# Editing a helical minibinder against a DUF1367 family protein

The site on this DUF1367 family protein posed a problem of mixed chemistry. Its helices presented valine, phenylalanine and methionine side chains among hydroxyls and charged groups, with loops alongside. A binder had to cover the nonpolar surface while accommodating polar groups that would otherwise be satisfied by water.

Target sequence: MELFCTNTARGLVPNYDSDFEEKKKLKIGEVYKVKVTKARNYHFHRKYFALINCAWEYQNQGVTDHFKNNVDLFRKTVEMSAGHCDTIYSIPRNEWIETPKSISFEKMDEIEFQTLYEKVKDVLFSVFLKKISEEEFMRNLVNF

Starting binder, 63 residues: MKKLTKKEYRKLLRRLRRIMRRLRRKLGKSPKGRQIMKAYRILATVVFGYGDPEAVLEYLERQ

Computed backbone of the complex, before any changes:
């Protein structure tokens, strides 16, 4: 189990909804051994998810329904289109399936991140954001 | 939301089929290639249903 937290005066607080969902898997009252490491390149993580989450907000209901109102399915489809994918065994399907490669921003240098980011932007603006100028979108992105 | 005649829609589908055939040859049968092709099919399905088919065709032609 791995999640991103910010250390606060009241303790470690999960950063994103996905980190909160990971924390929910822990049982109240149980004792856990925890290892903490400093998140390397967390600004890449933040920038990337801001891009995805902002693009998601522009989608019509047909698109969001197609992805079952799950931004993570949208994100993984975009990532796979950009060439970021792996193969794993699917326990629910009892078969090998192709899945998006997990992104490890911690291990990326600036060039690798910029390459991923630009490929993802190309998918988004070419396919999902045709009705909005990149300049307008990037202005709105600042607030994510 | 289609603003296209049935004839125009079929023309776009033939173009999509042609593009996907080229991409399948280019990407091969590796696990990574199959994943990318799956993603492209999802993009095409969503956009032909709820977006602008020409946009996804132009994107896929560049790949």
């Amino acid at each position: 189990m791995e999640l991103f937290c910010t250390n606060t005066a009241r303790g470690l607080v999960p950063n994103y909804d996905s980190d909160f969902e990971e924390k929910k898997k822990l049982k109240i009252g149980e004792v856990y051994k925890v290892k903490v490491t400093k998140a390397r390149n967390y600004h890449f993580h933040r920038k990337y998810f801001a891009l995805i989450n902002c693009a998601w907000e522009y989608q019509n209901q047909g698109v969001t329904d197609h992805f079952k109102n799950n931004v993570d399915l949208f994100r993984k489809t975009v990532e796979m289109s950009a060439g970021h994918c792996d193969t794993i065994y699917s326990i629910p399907r009892n078969e090998w399936i192709e899945t998006p490669k997990s992104i490890s921003f911690e291990k990326m240098d600036e060039i690798e991140f910029q390459t991923l980011y630009e490929k993802v932007k190309d998918v988004l603006f070419s396919v999902f954001l045709k009705k909005i100028s990149e300049e307008e979108f990037m202005r709105n992105l600042v607030n994510f | 939301m289609k603003k296209l005649t049935k004839k125009e829609y079929r023309k776009l589908l033939r173009r999509l089929r042609r593009i996907m055939r080229r991409l399948r040859r280019k990407l091969g049968k590796s696990p990574k290639g199959r994943q990318i092709m799956k993603a492209y099919r999802i993009l095409a399905t969503v956009v032909f249903g709820y977006g602008d088919p020409e946009a996804v065709l132009e994107y896929l032609e560049r790949q």

All structures and binding outcomes described here were computed, and none was observed in an experiment.

In the starting model, the binder's second helix lay across target residues Phe67, Met80, Ser81 and Phe128, while its third helix met the target between Asp122 and Lys130. Each variant was built on and compared with the template, meaning the best design at that point.

## Y59D

After Y59D, the binder was predicted to lose affinity relative to the template. Tyr59, on the binder's third helix, had rested against target Asp122, Val123, Ser126 and Val127, whereas the variant could not be placed reliably. Aspartate probably gave up the ring's coverage of the valines while bringing a negative charge near Asp122. The starting design remained the template.

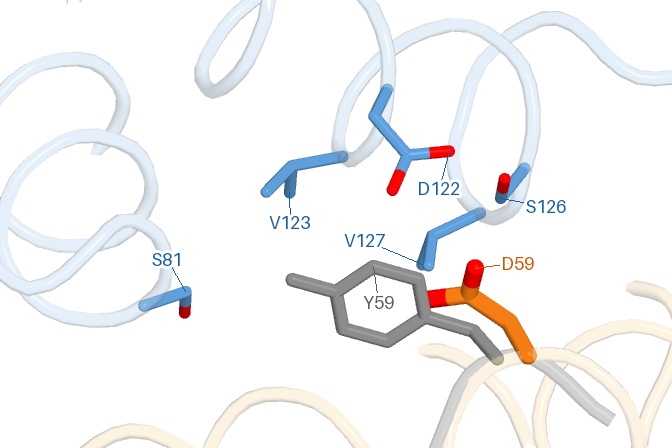
Y59D laid onto the earlier pose near target Asp122, Val123, Ser126 and Val127, with the old side chain gray, the new one orange and target residues blue. In every panel, a dashed line is a polar contact in that particular model; the description keeps to bonds found in a majority of the models.

## V47I

Benchmarked against the template, V47I ranked higher for predicted binding. Val47, on the binder's second helix, had only grazed target Val127. Isoleucine, one carbon larger, settled against both Val127 and Phe128, and binder Thr45 gained a contact with target His66. The benefit may have come from a subtly different seating of the helix. This variant became the template.

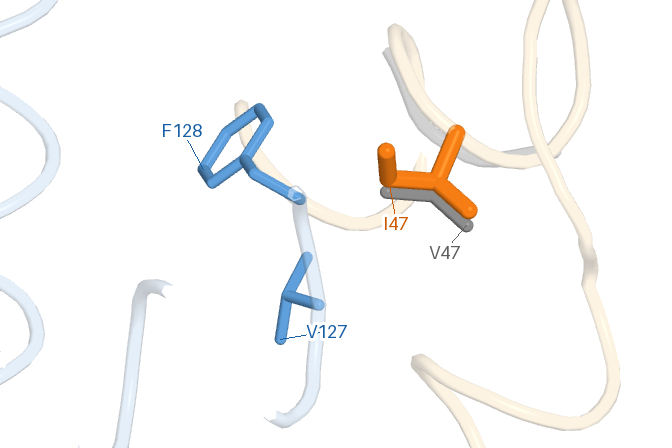
V47I beside target Val127 and Phe128.

## Q35R/V46I

Relative to the template, Q35R/V46I seemed to strongly disfavor complex formation in the model. On the second helix, binder Gln35 had touched target Cys85, and binder Val46 had nestled among target Val63, His66, Phe67 and Phe128. No dependable pose emerged afterward. Either enlarged side chain could have crowded its surroundings, and both edits were dropped.

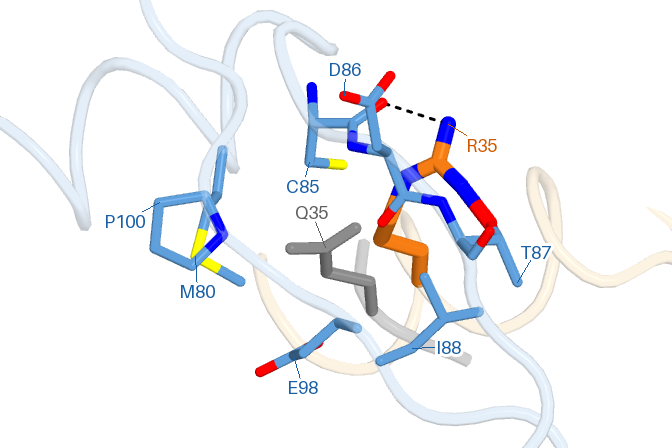
Q35R with nearby target residues, including Met80, Cys85, Asp86 and Glu98.

## Y40H/R62E

It would seem that Y40H/R62E left predicted affinity far lower. Binder Tyr40, on the second helix, had leaned on target Ser81. Binder Arg62, on the third, had formed a salt bridge with target Asp122 and a hydrogen bond to Ser126. The variant's placement was uncertain, and it was set aside. Repulsion between the new glutamate and Asp122 was a plausible cause, although the smaller ring at position 40 could have contributed.

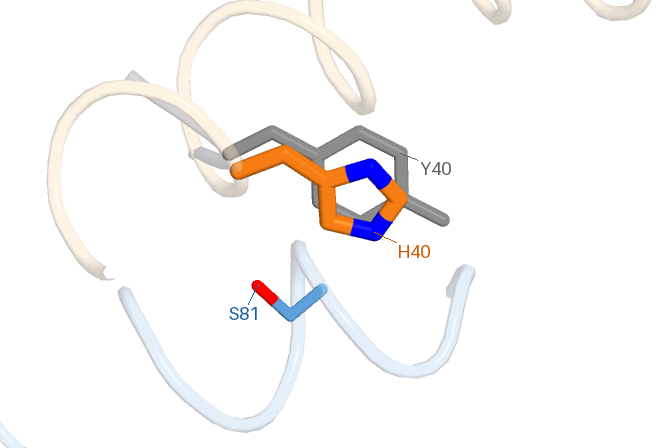
Y40H next to target Ser81.

## R62Y

After R62Y, the binder was expected to show a large loss in affinity. The template's links from Arg62 to target Asp122 and Ser126 gave way to a complex with no well-defined arrangement. Tyrosine can donate a hydrogen bond but has no positive charge, so this lone edit suggested that arginine's pairing with the carboxylate mattered. Arg62 stayed.

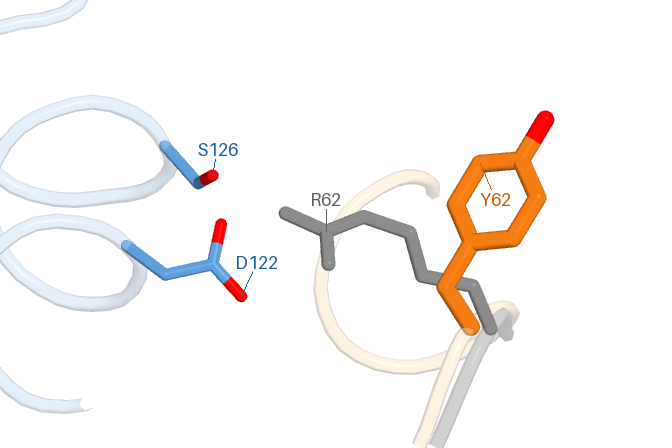
R62Y laid onto the earlier pose, with target Asp122 and Ser126.

## Y9R/K38A

Set against the template, Y9R/K38A ranked far higher for predicted binding. Position 9, on the binder's first helix, made no lasting target contact as either residue. Lys38, on the second helix, had made none either, but Ala38 fitted against target Tyr89, and binder Lys32 picked up a contact with target Cys85.

Alanine favors helices, and its small methyl group may have allowed a closer approach to the target's loop. Arg9 might also have helped indirectly, so neither edit could be credited alone. Both joined V47I in the new template.

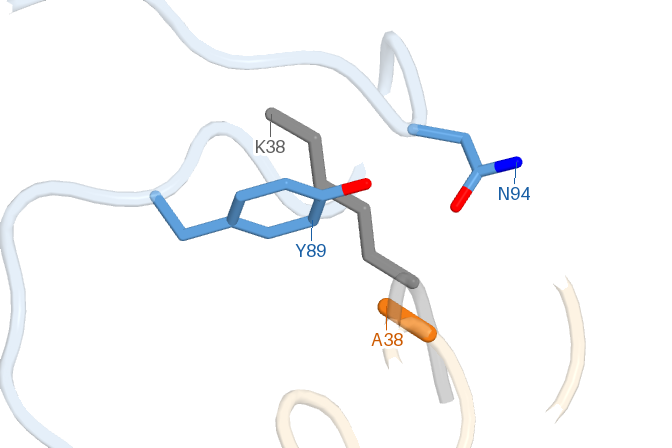
K38A near target Tyr89 and Asn94.

## Y50I/D52E

In the calculations, Y50I/D52E weighed heavily against complex formation. Binder Tyr50, at the end of the second helix, had lain against target Gly62 and Val63 and hydrogen-bonded through its backbone to Asn60. Asp52, in the binder's following loop, had merely brushed target Lys130. The variant gave no trustworthy pose and was discarded. A β-branched isoleucine may have suited the helix end poorly, but its effect was not separated from that of Glu52.

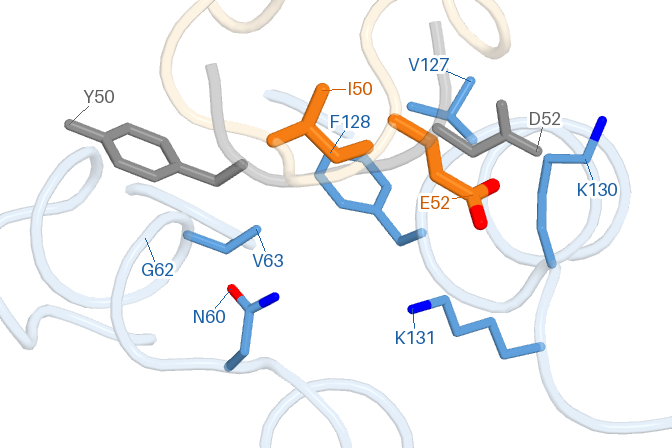
Y50I/D52E with target residues including Asn60, Gly62, Val63 and Lys130.

## D52N/R62K

D52N/R62K appeared to leave computed affinity much lower. Binder Asn52 kept the faint contact with target Lys130, but Lys62 held neither of arginine's links to target Asp122 and Ser126. Binder Ile36 also parted from target Gly83. Positive charge alone seemed unable to reproduce the contacts of arginine's broad guanidinium group, though the loop edit could have shared in the loss. Neither edit was kept.

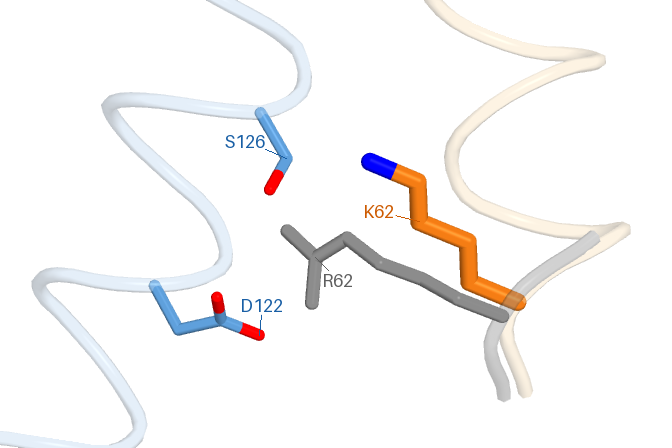
R62K beside target Asp122 and Ser126.

## Q35V/A39L

After Q35V/A39L, predicted affinity fell far below the template's. Binder Gln35 had contacted target Met80 and Cys85 and hydrogen-bonded to the backbone of Asp86. One helical turn along, binder Ala39 had sat against target Met80 and Ser81. The variant could not be placed with confidence and was dropped. Valine cannot make a side-chain hydrogen bond, and leucine needs much more room than alanine, so either might explain the result.

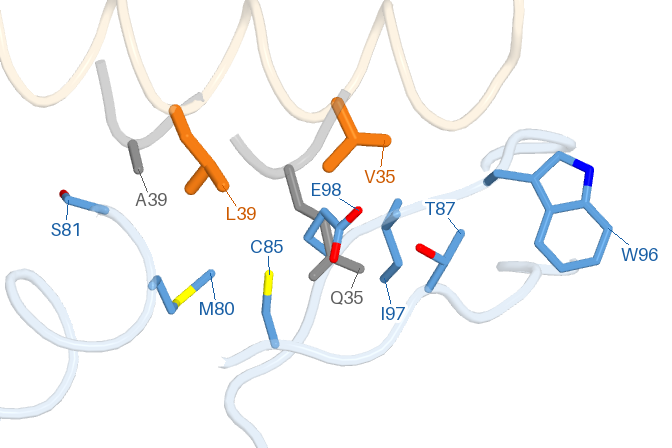
Q35V/A39L among target residues including Met80, Ser81 and Cys85.

## T45S/D52T

Compared with the template, T45S/D52T ranked far lower for modelled binding. Binder Thr45 had met target His66 from the second helix, while binder Asp52 had skimmed target Lys130. The new binding geometry was unresolved. Serine removed a methyl group that may have supported packing, and threonine may have altered the loop's preferred shape. The template was retained.

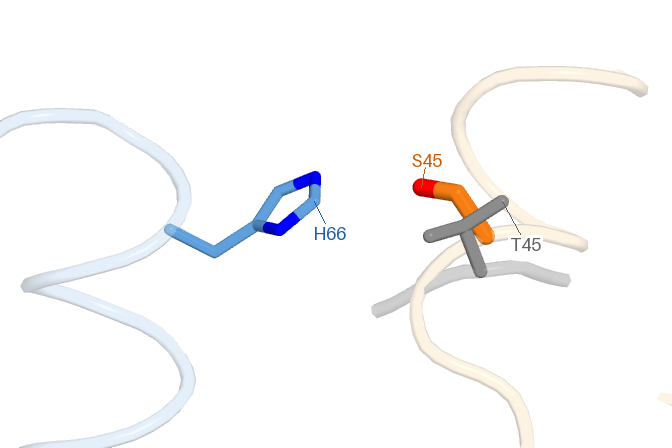
T45S laid onto the earlier pose beside target His66.

## R41E

Relative to the template, R41E was predicted to disfavor complex formation sharply. Arg41, on the binder's second helix, had made only glancing contact with target Asn94, and Glu41 had no persistent partner. These contacts did not explain so large a loss, although a longer-range effect of reversing the charge was possible. Arg41 was kept.

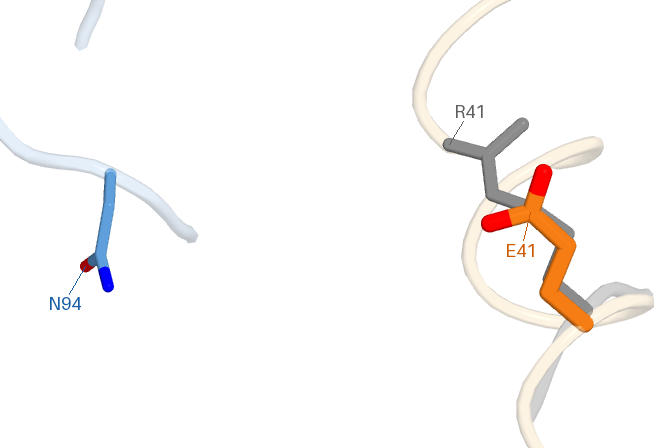
R41E near target Asn94.

## V56I/R62N

It would seem that V56I/R62N, both on the third helix, left modelled affinity far lower. Binder Ile56 touched target Val127 as valine had, but Asn62 lost the links to target Asp122 and Ser126, and binder Tyr50 lost contact with target Val63. A short, neutral asparagine was the likelier cause, consistent with the other replacements of Arg62, although V56I was not tested alone. The pair was not carried forward.

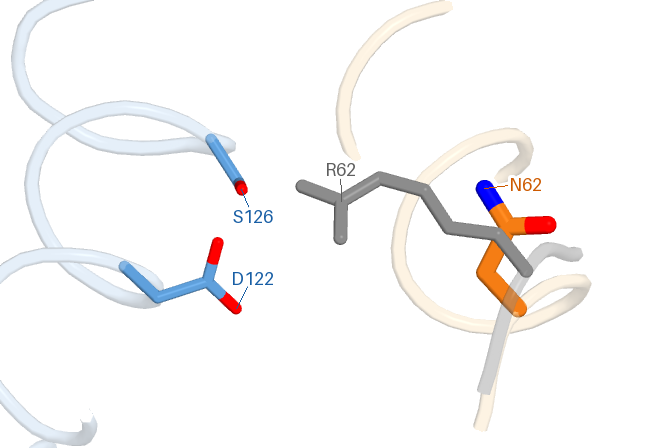
R62N with target Asp122 and Ser126.

## K29S

After K29S, the binder was expected to show rough parity in affinity with the template. Neither lysine nor serine engaged the target steadily from this loop ahead of the second helix. Elsewhere, binder Gln35 lost its hydrogen bond to target Asp86, and binder Tyr50 its contact with target Val63, which suggested that neither interaction was essential. With no clear gain, the template stood.

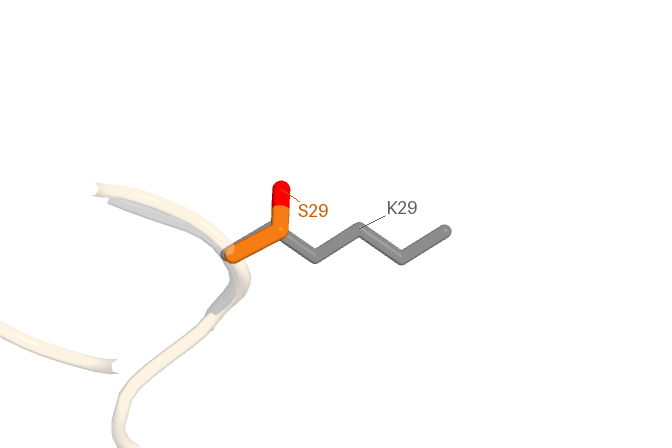
K29S, with no target residue close enough to be drawn.

## A39R/A55H

Benchmarked against the template, A39R/A55H ranked far lower for predicted binding. Binder Ala39 had fitted against target Met80 and Ser81, and binder Ala55, on the third helix, against target Lys130. The variant found no reliable seat and was dropped. Both edits put a bulky polar group where a methyl had met the target, so crowding was plausible at either position.

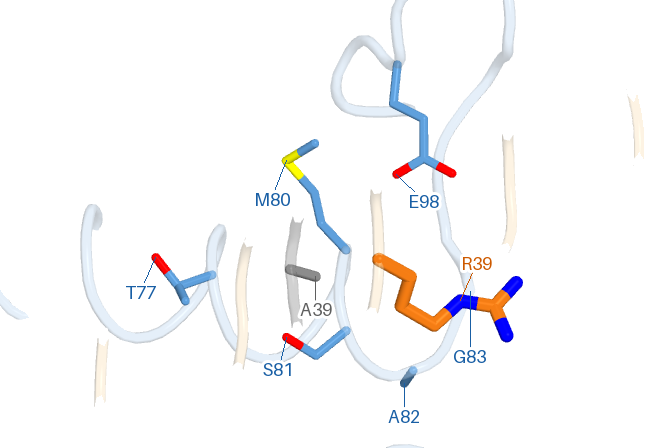
A39R with target residues including Thr77, Met80 and Ser81.

## Y50H

Relative to the template, Y50H seemed to leave modelled complex formation essentially unaffected. Binder His50 preserved the backbone hydrogen bond to target Asn60 and the contact with Gly62, giving up the one with Val63. A backbone bond does not require a particular side chain, and the smaller aromatic ring apparently covered enough surface. The template kept Tyr50.

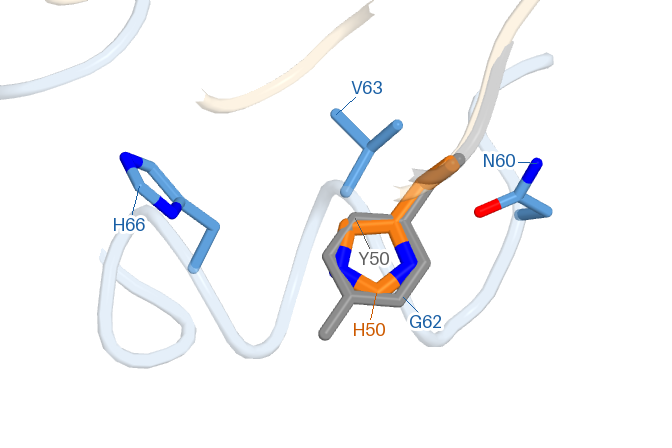
Y50H near target Asn60, Gly62, Val63 and His66.

## A39T

It would seem that A39T left predicted affinity far lower. Binder Thr39 kept alanine's contacts with target Met80 and Ser81 and added Thr77, but the pose moved. Binder Lys32 and Gln35 left target Cys85, and Gln35 lost its bond to the Asp86 backbone. New links, from binder Lys32 to target Glu98 and from binder Tyr59 to the backbone of target Ser81, apparently did not compensate. Even modest extra bulk seemed to displace the helix, in keeping with the leucine and arginine variants. Ala39 stayed.

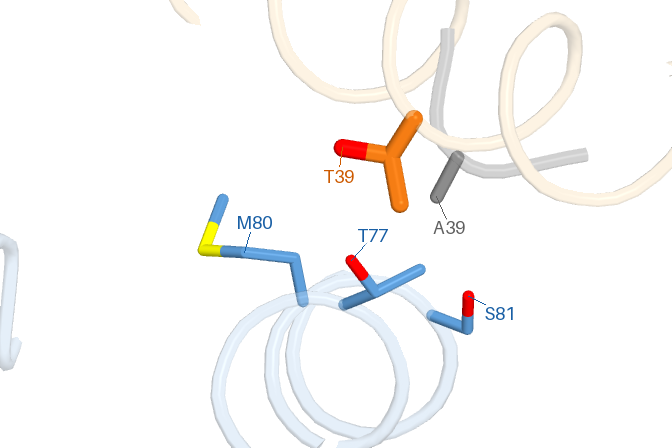
A39T beside target Thr77, Met80 and Ser81.

## Q35R/I47A

After Q35R/I47A, the binder was predicted to show a large loss in affinity. Binder Arg35 touched target Cys85 and Ile88 and hydrogen-bonded to the Cys85 backbone, giving up glutamine's contacts with Met80 and Asp86. Binder Ala47 no longer reached target Val127 or Phe128, although binder Leu43 gained contacts with Val123 and Val127. Binder Ile36, Thr45 and Glu58 parted from target Gly83, His66 and Lys130, respectively. Either edit could have loosened the interface, and neither was kept.

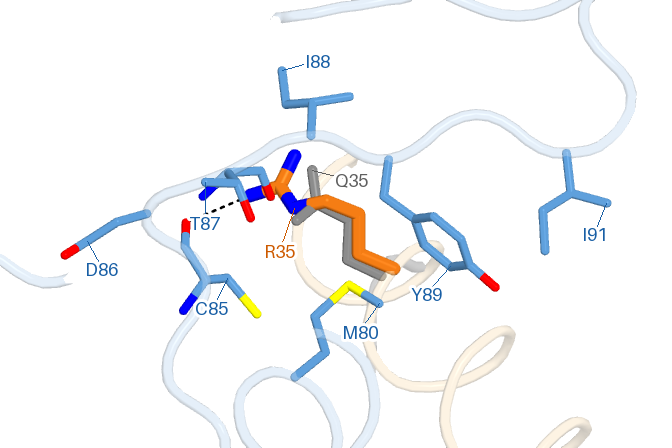
Q35R among target residues including Met80, Cys85, Asp86 and Ile88.

## I47A

Benchmarked against the template, I47A ranked about equally for predicted binding. Alanine again gave up target Val127 and Phe128, while binder Val46 lost Phe128 and binder Glu58 lost its salt bridge to target Lys130. Binder Leu43 again picked up target Val123 and Val127, which may have compensated. Size alone therefore did not explain isoleucine's earlier advantage over valine, and Q35R became the likely cause of the loss in Q35R/I47A. The template kept Ile47.

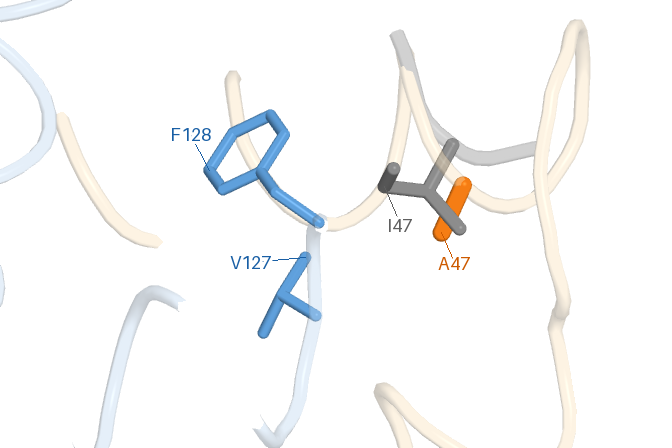
I47A beside target Val127 and Phe128.

## The final design

The best design carried Y9R/K38A/V47I. It ranked far above the start for predicted binding, and its interface was modelled with confidence.

Final binder: MKKLTKKERRKLLRRLRRIMRRLRRKLGKSPKGRQIMAAYRILATVIFGYGDPEAVLEYLERQ

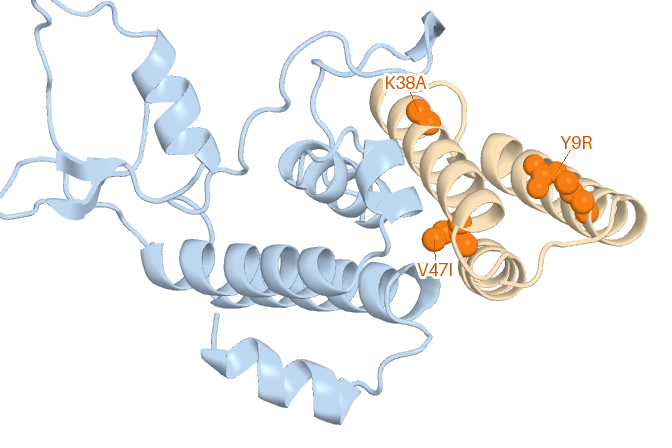
The whole final complex, with the target pale blue, the binder pale orange and the side chains that differ from the start as orange spheres.

## What this target wants from a binder

The predictions favored a closely seated second helix. Binder Ile42, Leu43, Val46 and Ile47 covered the nonpolar surface around target Phe67, Val127 and Phe128, although position 47 also tolerated alanine. Alanine was preferred at position 39, against target Met80 and Ser81, and glutamine at 35, beside target Cys85. Ala38, facing target Tyr89, was favored together with Arg9. Position 50 accepted either tyrosine or histidine.

On the third helix, the predictions favored Tyr59 over target Val123 and Val127, and Arg62 paired with target Asp122 and Ser126. Every variant that replaced this arginine, even with lysine, fared far worse, though most carried a second edit. The models also argued against added bulk at position 39, arginine at 35, and acidic side chains at 41 or 59.